# Substitutions in a nanobody against a Streptomyces SH3 domain-containing protein

The target was an SH3 domain-containing protein from Streptomyces gardneri, possibly just one domain of it.

Target sequence: MAELNSCGYDVAGSNVNLLSGAGTRHASLGHLTCGDQVDVERKSGGWYRVTLSERSRSGIRAGTVEWVAERHLKPSVCTQLPD

Starting nanobody, numbered sequentially along the chain: EVQLVESGGGLVQPGGSLRLSCAASGRTIQELNVAWFRQAPGQEREFVAGIKKYSRIPLYADSVRGRFTNSRDNSKNTLYLQMNSLRAEDTAVYYCAANSKALRFLDRNPGEYDYWGQGTLVTVSS

This is the structural model for those sequences.
């Protein structure tokens, strides 16, 4: 049963906070923006713990593990085999 | 320079289990996209399972989903493939492969991988 998308999640929005914990009271450690992709390791009450496989467009290092509100993430679609 | 060394292959009965290891050196395995491929005689290498760099979420070929578990142990710089409920059609040489590409999705095409181990033979036979 795949609750989380193995192809990762796309960031949908501008200036999406990366938080130090699940919830708006936690400190923002930086921002993600549309075009960034994350992998989700787990969720907690509307929040996803994400890992960046690449440096974000805003400069957040690859390997960063922090929290993002679920509403700002859309499952990536890994369609078609390469031609 | 990345070197990959597979181990853990052998002869096993149908329904049995094996755990393959792929020890990496030269670079930290967490920084690599890593995958297992297999090749049966007379066939092309096929994707089995893989994990994108920094990710903890493995991707599986449909033929092995639910039977194989792919994982990365960053402290040992090693990729593992736990193979359960083995079948005769799983018989193949298993290869560990890696690249460092910036990827939206993990490559399933063996031609996209830069580093390869020498392979470890898995034989499933009664």
């Amino acid at each position: 049963m795949a609750e989380l998308n193995s192809c990762g999640y796309d960031v949908a929005g501008s200036n999406v906070n990366l938080l130090s914990g699940a919830g708006t009271r936690h400190a923002s450690l930086g921002h993600l923006t549309c075009g960034d992709q994350v992998d989700v390791e787990r969720k907690s009450g509307g929040w996803y713990r994400v890992t960046l496989s690449e440096r974000s467009r805003s400069g957040i290092r690859a390997g960063t593990v922090e929290w993002v509100a679920e509403r700002h993430l859309k499952p990536s679609v890994c369609t078609q085999l390469p031609d | 320079e990345v070197q990959l060394v597979e181990s853990g292959g052998g002869l096993v009965q149908p329904g049995g289990s094996l755990r393959l290891s792929c020890a990496a050196s030269g670079r930290t395995i967490q920084e690599l996209n890593v995958a297992w491929f297999r090749q049966a005689p007379g066939q092309e290498r096929e994707f089995v399972a893989g994990i994108k760099k920094y990710s903890r979420i493995p991707l599986y070929a449909d033929s092995v989903r639910g039977r194989f578990t792919n994982s990365r142990d960053n402290s040992k710089n090693t990729l593992y493939l736990q193979m359960n409920s083995l079948r005769a059609e799983d018989t193949a040489v298993y290869y560990c492969a890696a690249n460092s590409k910036a990827l939206r999705f993990l490559d399933r095409n063996p031609g996209e991988y830069d580093y390869w181990g020498q392979g470890t033979l898995v034989t499933v036979s009664s």

All structures were predicted, and every effect on binding was computed from those models rather than measured.

## Variant 1

The nanobody received K to R at position 53, P to A at 58, A to R at 102 and F to P at 105. The result was expected to be a far weaker binder, and the starting sequence remained the working design.

No reliable pose emerged. In CDR3, F105 had rested against target C7, S76, V77 and C78. Proline offers less surface and restricts the backbone, a possible cause that these combined substitutions could not isolate.

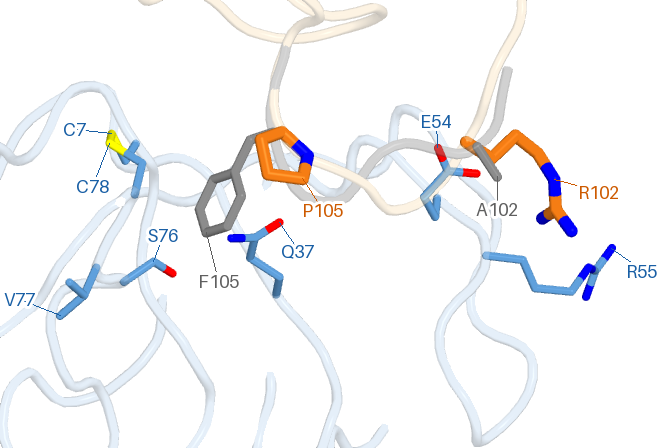
F to P at 105 and A to R at 102, overlaid on the earlier pose near target C7, E54 and C78, with old side chains gray, new ones orange and target residues blue. The close-ups each come from a single predicted structure, whose polar contacts are dashed; the discussion ignores those that don't recur across predictions.

## Variant 2

This variant combined R to P at position 56, S to T at 100, A to R at 102 and L to I at 103. It was computed to be favorable and became the working design.

Binder A102 had only grazed target E54, whereas the long, positive R102 lay against it and formed a salt bridge. In CDR2, P56 gave up arginine's salt bridge to target E41 but packed against E41 and T51. Binder I103 kept its backbone hydrogen bond to target E54, and position 100 still made no lasting contact. The new charge pair plausibly contributed.

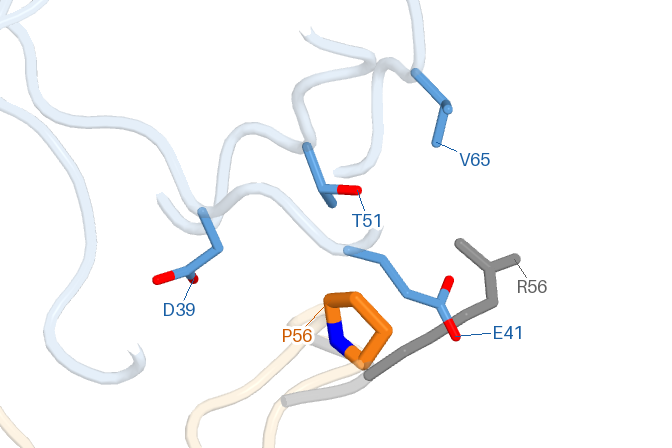
R to P at 56, beside target E41 and T51.

## Variant 3

CDR2 took K to V at position 53, Y to T at 54, S to L at 55 and I to L at 57. A much weaker binder was expected, so none was kept.

The complex could not be modelled confidently. Valine could not replace binder K53's salt bridge to target E54, nor leucine binder S55's hydrogen bond to target D39. Threonine also lacked the ring that binder Y54 had laid against target S53, A62 and G63.

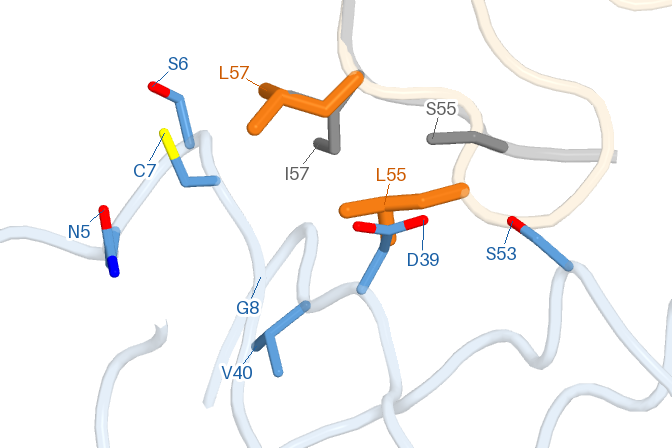
I to L at 57 and S to L at 55, overlaid on the earlier pose near target S6, D39 and V40.

## Variant 4

P to A at position 58 and F to Q at 105 were together computed to be unfavorable, and the working design stood.

Binder Q105 touched target C7 and C78 but lost phenylalanine's packing on S76 and V77, with no hydrogen bonds in return. Position 58 stayed out of steady contact. CDR2 also lost hydrogen bonds to target S53 and D39 and packing on T51, suggesting a wider loosening.

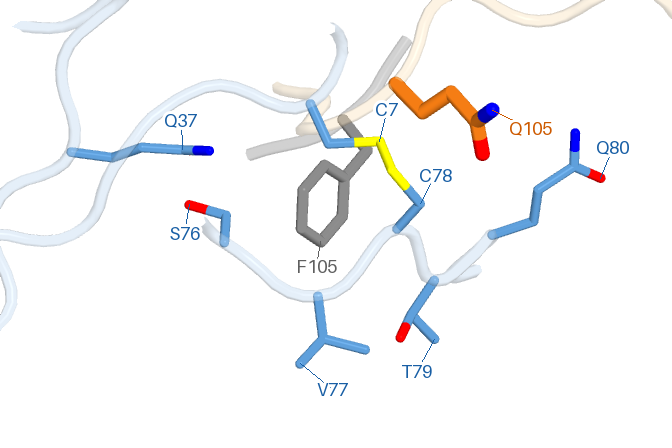
F to Q at 105, with target C7, S76, V77 and C78.

## Variant 5

With Y to W at position 54 and N to I at 109, the nanobody was expected to bind far more weakly. Both were discarded.

Its placement became uncertain. Tryptophan may have been too bulky for tyrosine's site on target S53, A62 and G63, but isoleucine also removed the amide with which binder N109 had hydrogen-bonded to target D83.

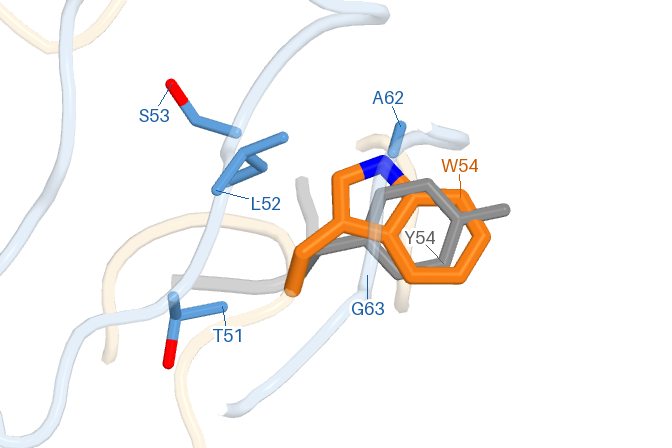
Y to W at 54, near target S53, A62 and G63.

## Variant 6

The substitutions were Y to L at position 54, K to Q at 101, R to H at 102 and L to M at 106. The set was computed to be strongly unfavorable and was dropped.

No dependable pose was found. Besides losing the ring at 54, the binder lost positive charge beside target E54. Histidine is shorter than arginine and mostly neutral, so it was unlikely to preserve the salt bridge from binder R102.

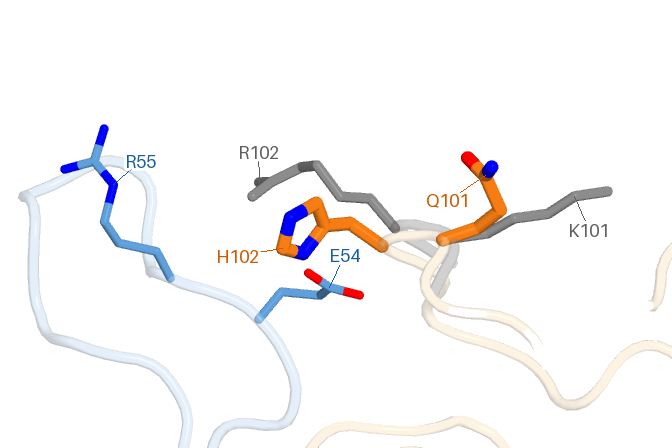
R to H at 102 and K to Q at 101, overlaid on the earlier pose by target E54 and R55.

## Variant 7

S to Y at position 55, L to M at 59, R to L at 102 and R to P at 104 gave what was expected to be a much weaker binder. The working design was unchanged.

Binder R102 and R104 had formed salt bridges with target E54 and D10, respectively. Neither replacement could pair with an acid, which may explain why the model found no convincing pose.

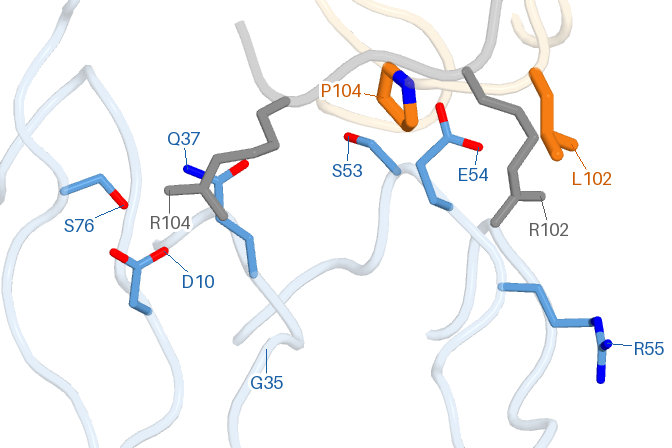
R to L at 102 and R to P at 104, overlaid on the earlier pose near target D10, Q37 and E54.

## Variant 8

Next came I to N at position 57, L to R at 59, F to Q at 105 and R to L at 108. This variant was expected to be a stronger binder and replaced the working design.

The pose shifted. Binder Q105 packed against target C7, C78 and T79, and hydrogen-bonded to the backbone of V77 and T79 and to the T79 side chain. Binder N57 exchanged isoleucine's packing on target S6 and E41 for a hydrogen bond to the V40 backbone. Binder L108 lay on target L81 and P82, where arginine had met Q80, while binder R59 only brushed target C7.

Binder R104 gained a hydrogen bond to the target G35 backbone, although CDR2 lost its hydrogen bond from position 55 to target D39 and its packing on T51. Glutamine at 105 had made no hydrogen bonds to the target in variant 4, so its value probably depended on the accompanying substitutions and the new pose.

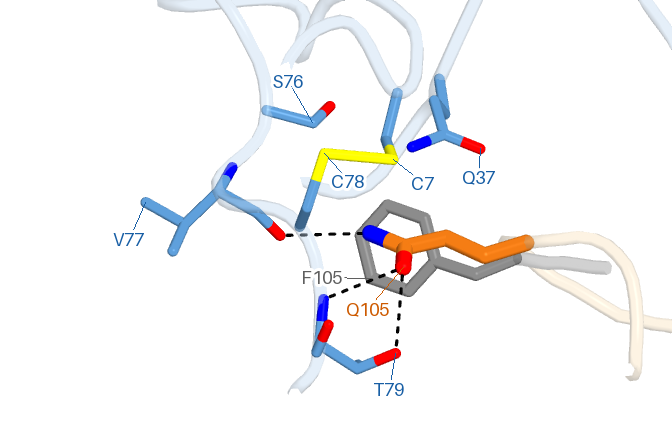
F to Q at 105, with target C7, V77, C78 and T79.

## Variant 9

Y to I at position 54, P to A at 56, P to V at 58 and R to S at 104 were computed to be highly unfavorable as a group, and were left behind.

The binding mode was unresolved. Serine was too short and uncharged to reproduce binder R104's contacts with target D10, G35 and Q37. Losing the ring at 54 and both CDR2 prolines may also have disturbed that loop.

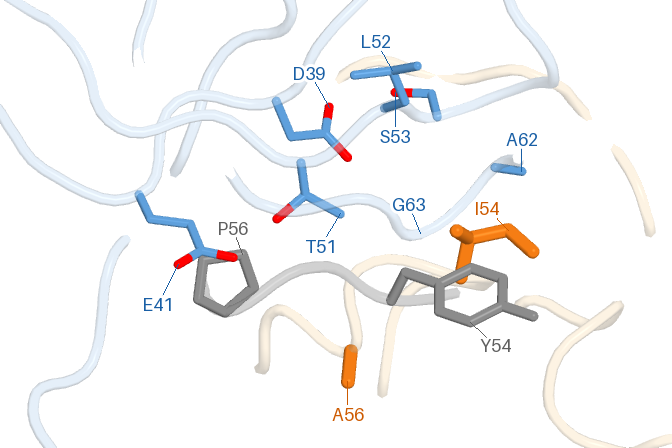
Y to I at 54 and P to A at 56, near target E41, S53, A62 and G63.

## Variant 10

The variant carried K to R at position 53, Y to F at 54, I to P at 103 and L to P at 108. Predicted binding was essentially unchanged, and the working design stayed.

Binder R53 preserved the salt bridge to target E54 and added a hydrogen bond to the S53 backbone. Binder F54 covered the same patch as tyrosine, suggesting that the hydroxyl was dispensable here. Proline has no backbone NH, and binder P103 lost the hydrogen bond to target E54. Binder P108 still met target L81 and P82, and binder R59 now reached L81. Gains and losses may have cancelled.

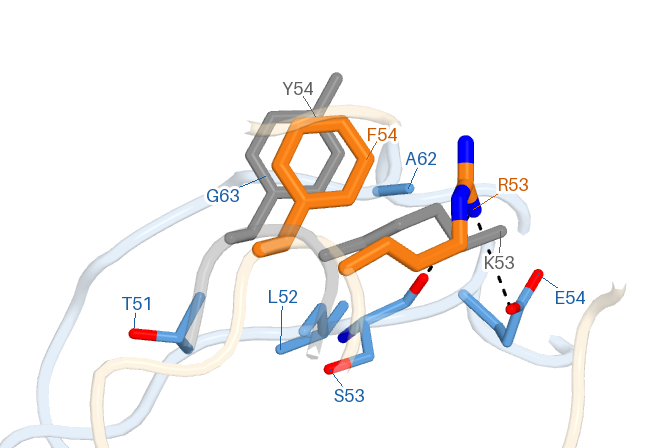
Y to F at 54 and K to R at 53, beside target S53, E54, A62 and G63.

## Variant 11

A far weaker binder was expected from K to S at position 53 with R to Q at 104. Neither was retained.

No trustworthy pose remained. Both replacements were polar but neutral, removing the charges that had paired with target E54 and D10. Hydrogen-bonding ability alone apparently could not stand in for charge at one or both sites.

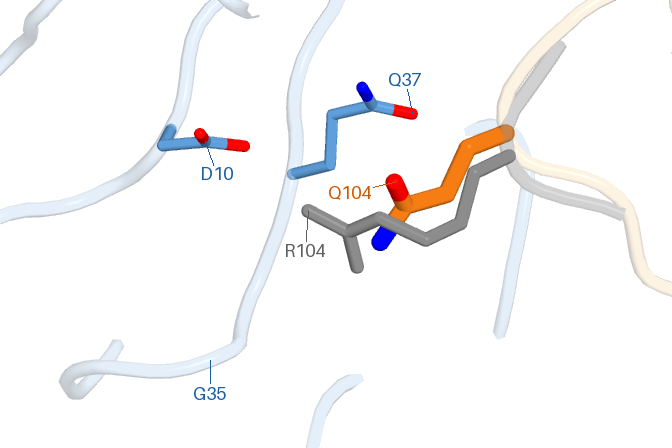
R to Q at 104, overlaid on the earlier pose near target D10, G35 and Q37.

## Variant 12

Here the substitutions were R to K at position 59, R to L at 102, I to R at 103 and L to I at 108. They were computed to be very unfavorable and went no further.

The model could not settle on a pose. Binder R102 had engaged target E54 and the R55 backbone, and an arginine one position along did not rescue this combination. The charge probably needed exact placement.

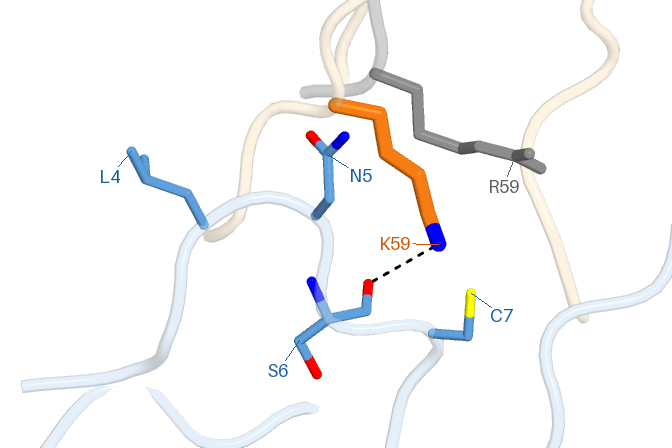
R to K at 59, near target N5, S6 and C7.

## Variant 13

P to A at position 58 was paired with L to M at 106. The pair was computed to be favorable, and both entered the working design.

Direct contacts did not explain the gain: binder A58 only skimmed target S6, and position 106 made no lasting contact before or after. An indirect effect on loop shape was possible. Each substitution had appeared earlier in an unfavorable combination, so those results had said little about either alone.

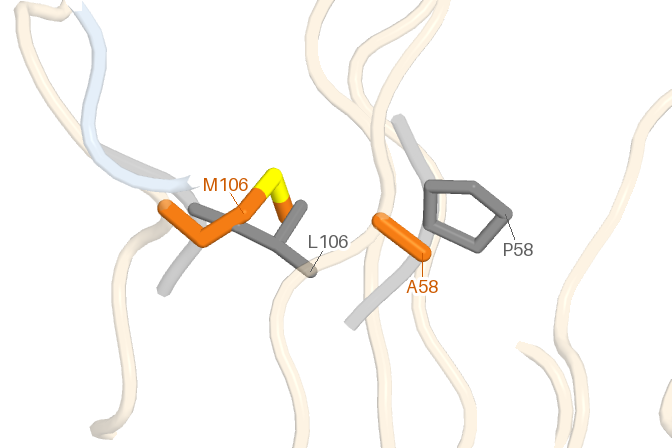
P to A at 58 and L to M at 106, with no target residue near enough to draw.

## Variant 14

Q to R at position 30 and N to H at 99 were computed to be roughly neutral, and were not adopted.

Neither original residue had a steady contact. R30, in CDR1, just reached target G63 and V65, while H99 in CDR3 gained none. Both positions seemed peripheral.

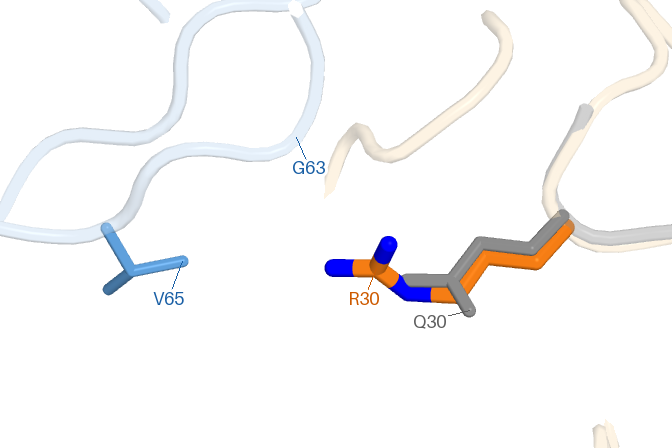
Q to R at 30, near target G63 and V65.

## Variant 15

After Y to P at position 54, R to T at 59, I to M at 103 and L to T at 108, much weaker binding was expected. The working design was kept.

There was no credible pose. In the working design, binder R59 now packed on target C7 and hydrogen-bonded to the T79 backbone, a reach threonine probably lacked. The aromatic ring at 54 and the leucine against target L81 were also gone.

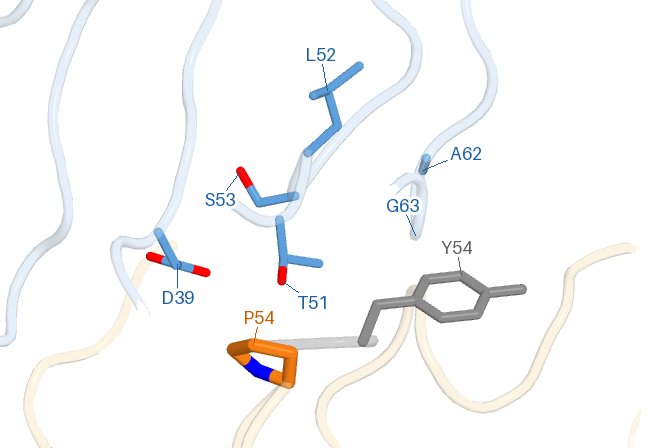
Y to P at 54, near target S53, A62 and G63.

## Variant 16

This set comprised K to Y at position 53, Y to Q at 54, S to G at 55 and L to Q at 108. Computed to be markedly unfavorable, it was set aside.

Docking was uncertain. The binder had lost K53's charge beside target E54, the ring at 54 and S55's packing on target D39. Glycine may also have made CDR2 too flexible.

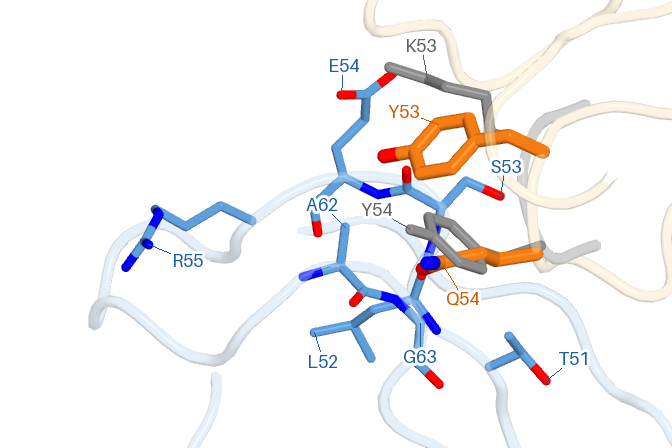
Y to Q at 54 and K to Y at 53, overlaid on the earlier pose by target S53, E54 and A62.

## Variant 17

Y to F at position 54 came with S to L at 55, K to R at 101 and L to I at 108. The variant was expected to be a far weaker binder and was rejected.

Despite mostly conservative substitutions, no firm pose emerged. Since phenylalanine had been tolerated in variant 10, binder L55 was a likelier cause, putting a larger nonpolar group beside charged target D39. Every replacement of S55 had come in a strongly unfavorable variant, though never alone.

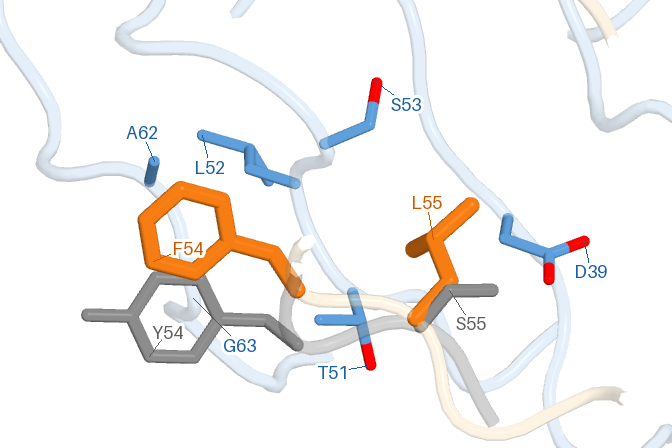
Y to F at 54 and S to L at 55, near target D39, S53 and A62.

## Variant 18

The nanobody took Y to F at position 54, I to P at 103, Q to S at 105 and L to P at 108. These were computed to be strongly unfavorable and were not carried forward.

The pose was again unreliable. All but the serine had been tolerated in variant 10, which pointed toward position 105: serine was probably too short for glutamine's hydrogen bonds to target V77 and T79. However, variant 10 had also differed at 53, 58 and 106.

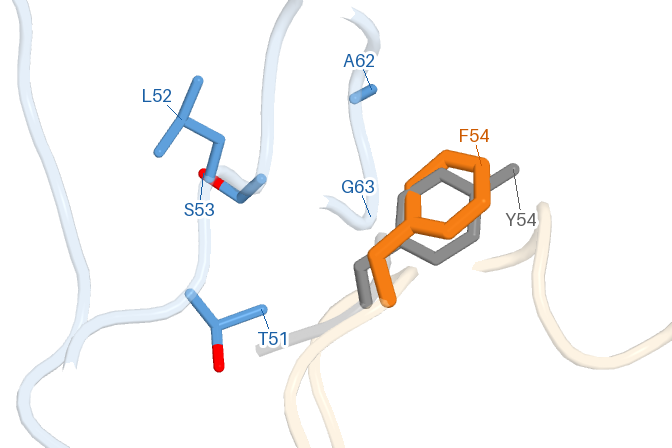
Y to F at 54, with target S53, A62 and G63.

## Variant 19

Y to F at position 54, N to L at 57, R to L at 59 and L to P at 108 yielded a variant expected to bind much more weakly. The working design stood.

The pose moved, though binder F54 kept tyrosine's contacts. The leucines could not make the side-chain hydrogen bonds to the target V40 and T79 backbones, and only grazed V40 and S6. Binder P108 lost contact with target L81, and hydrogen bonds from binder K52, I103 and R104 to target Q37, E54 and G35 disappeared. The polar residues at 57 and 59 may have held this pose in place.

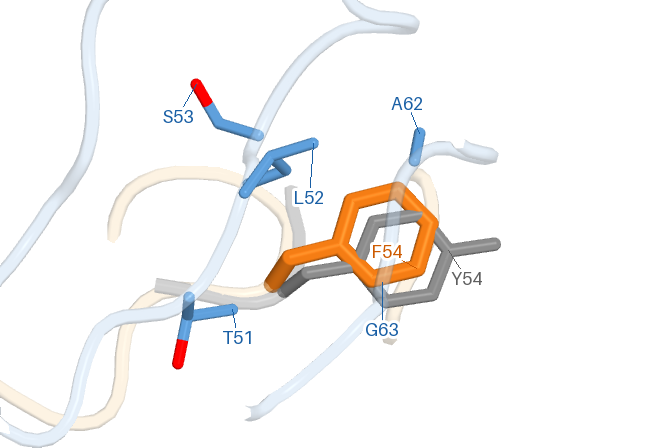
Y to F at 54, alongside target S53, A62 and G63.

## What the predictions favor against this target

The best design was variant 13, which accumulated the substitutions of variants 2, 8 and 13. It was expected to be a far stronger binder than the starting nanobody, although its interface was modelled with only moderate confidence.

Final sequence: EVQLVESGGGLVQPGGSLRLSCAASGRTIQELNVAWFRQAPGQEREFVAGIKKYSPNARYADSVRGRFTNSRDNSKNTLYLQMNSLRAEDTAVYYCAANTKRIRQMDLNPGEYDYWGQGTLVTVSS

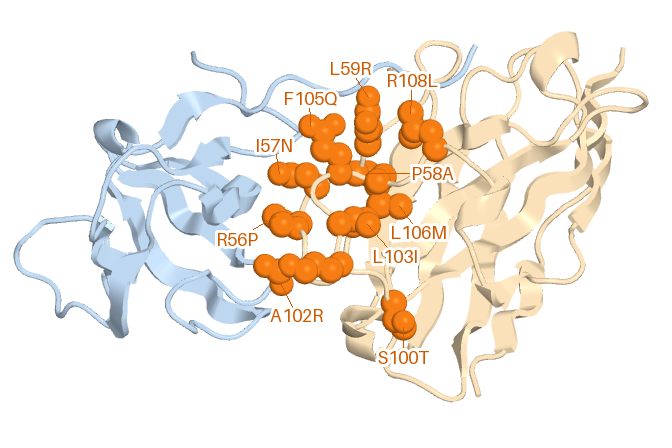
The final complex, with the target pale blue, the nanobody pale orange and side chains that differ from the start as orange spheres.

The predictions favored positive side chains placed against the target's acids: binder K52 at D39, lysine or arginine at 53 and R102 at E54, and R104 at D10. They also favored tyrosine, or in one setting phenylalanine, at 54 against target S53, A62 and G63, with a small serine at 55 beside target D39.

In the final pose, polar binder side chains met the target backbone: N57 at V40, R59 at T79, and Q105 at V77 and T79. Binder P56 and L108 added packing on target E41 and L81, and the backbone of binder I103 bonded to target E54.

The predictions argued against removing those positive charges, replacing the ring at 54 with tryptophan or a nonaromatic residue, enlarging 55, shortening 105, or putting leucine at both 57 and 59. Because substitutions always came in groups, these preferences remain inferences about combinations.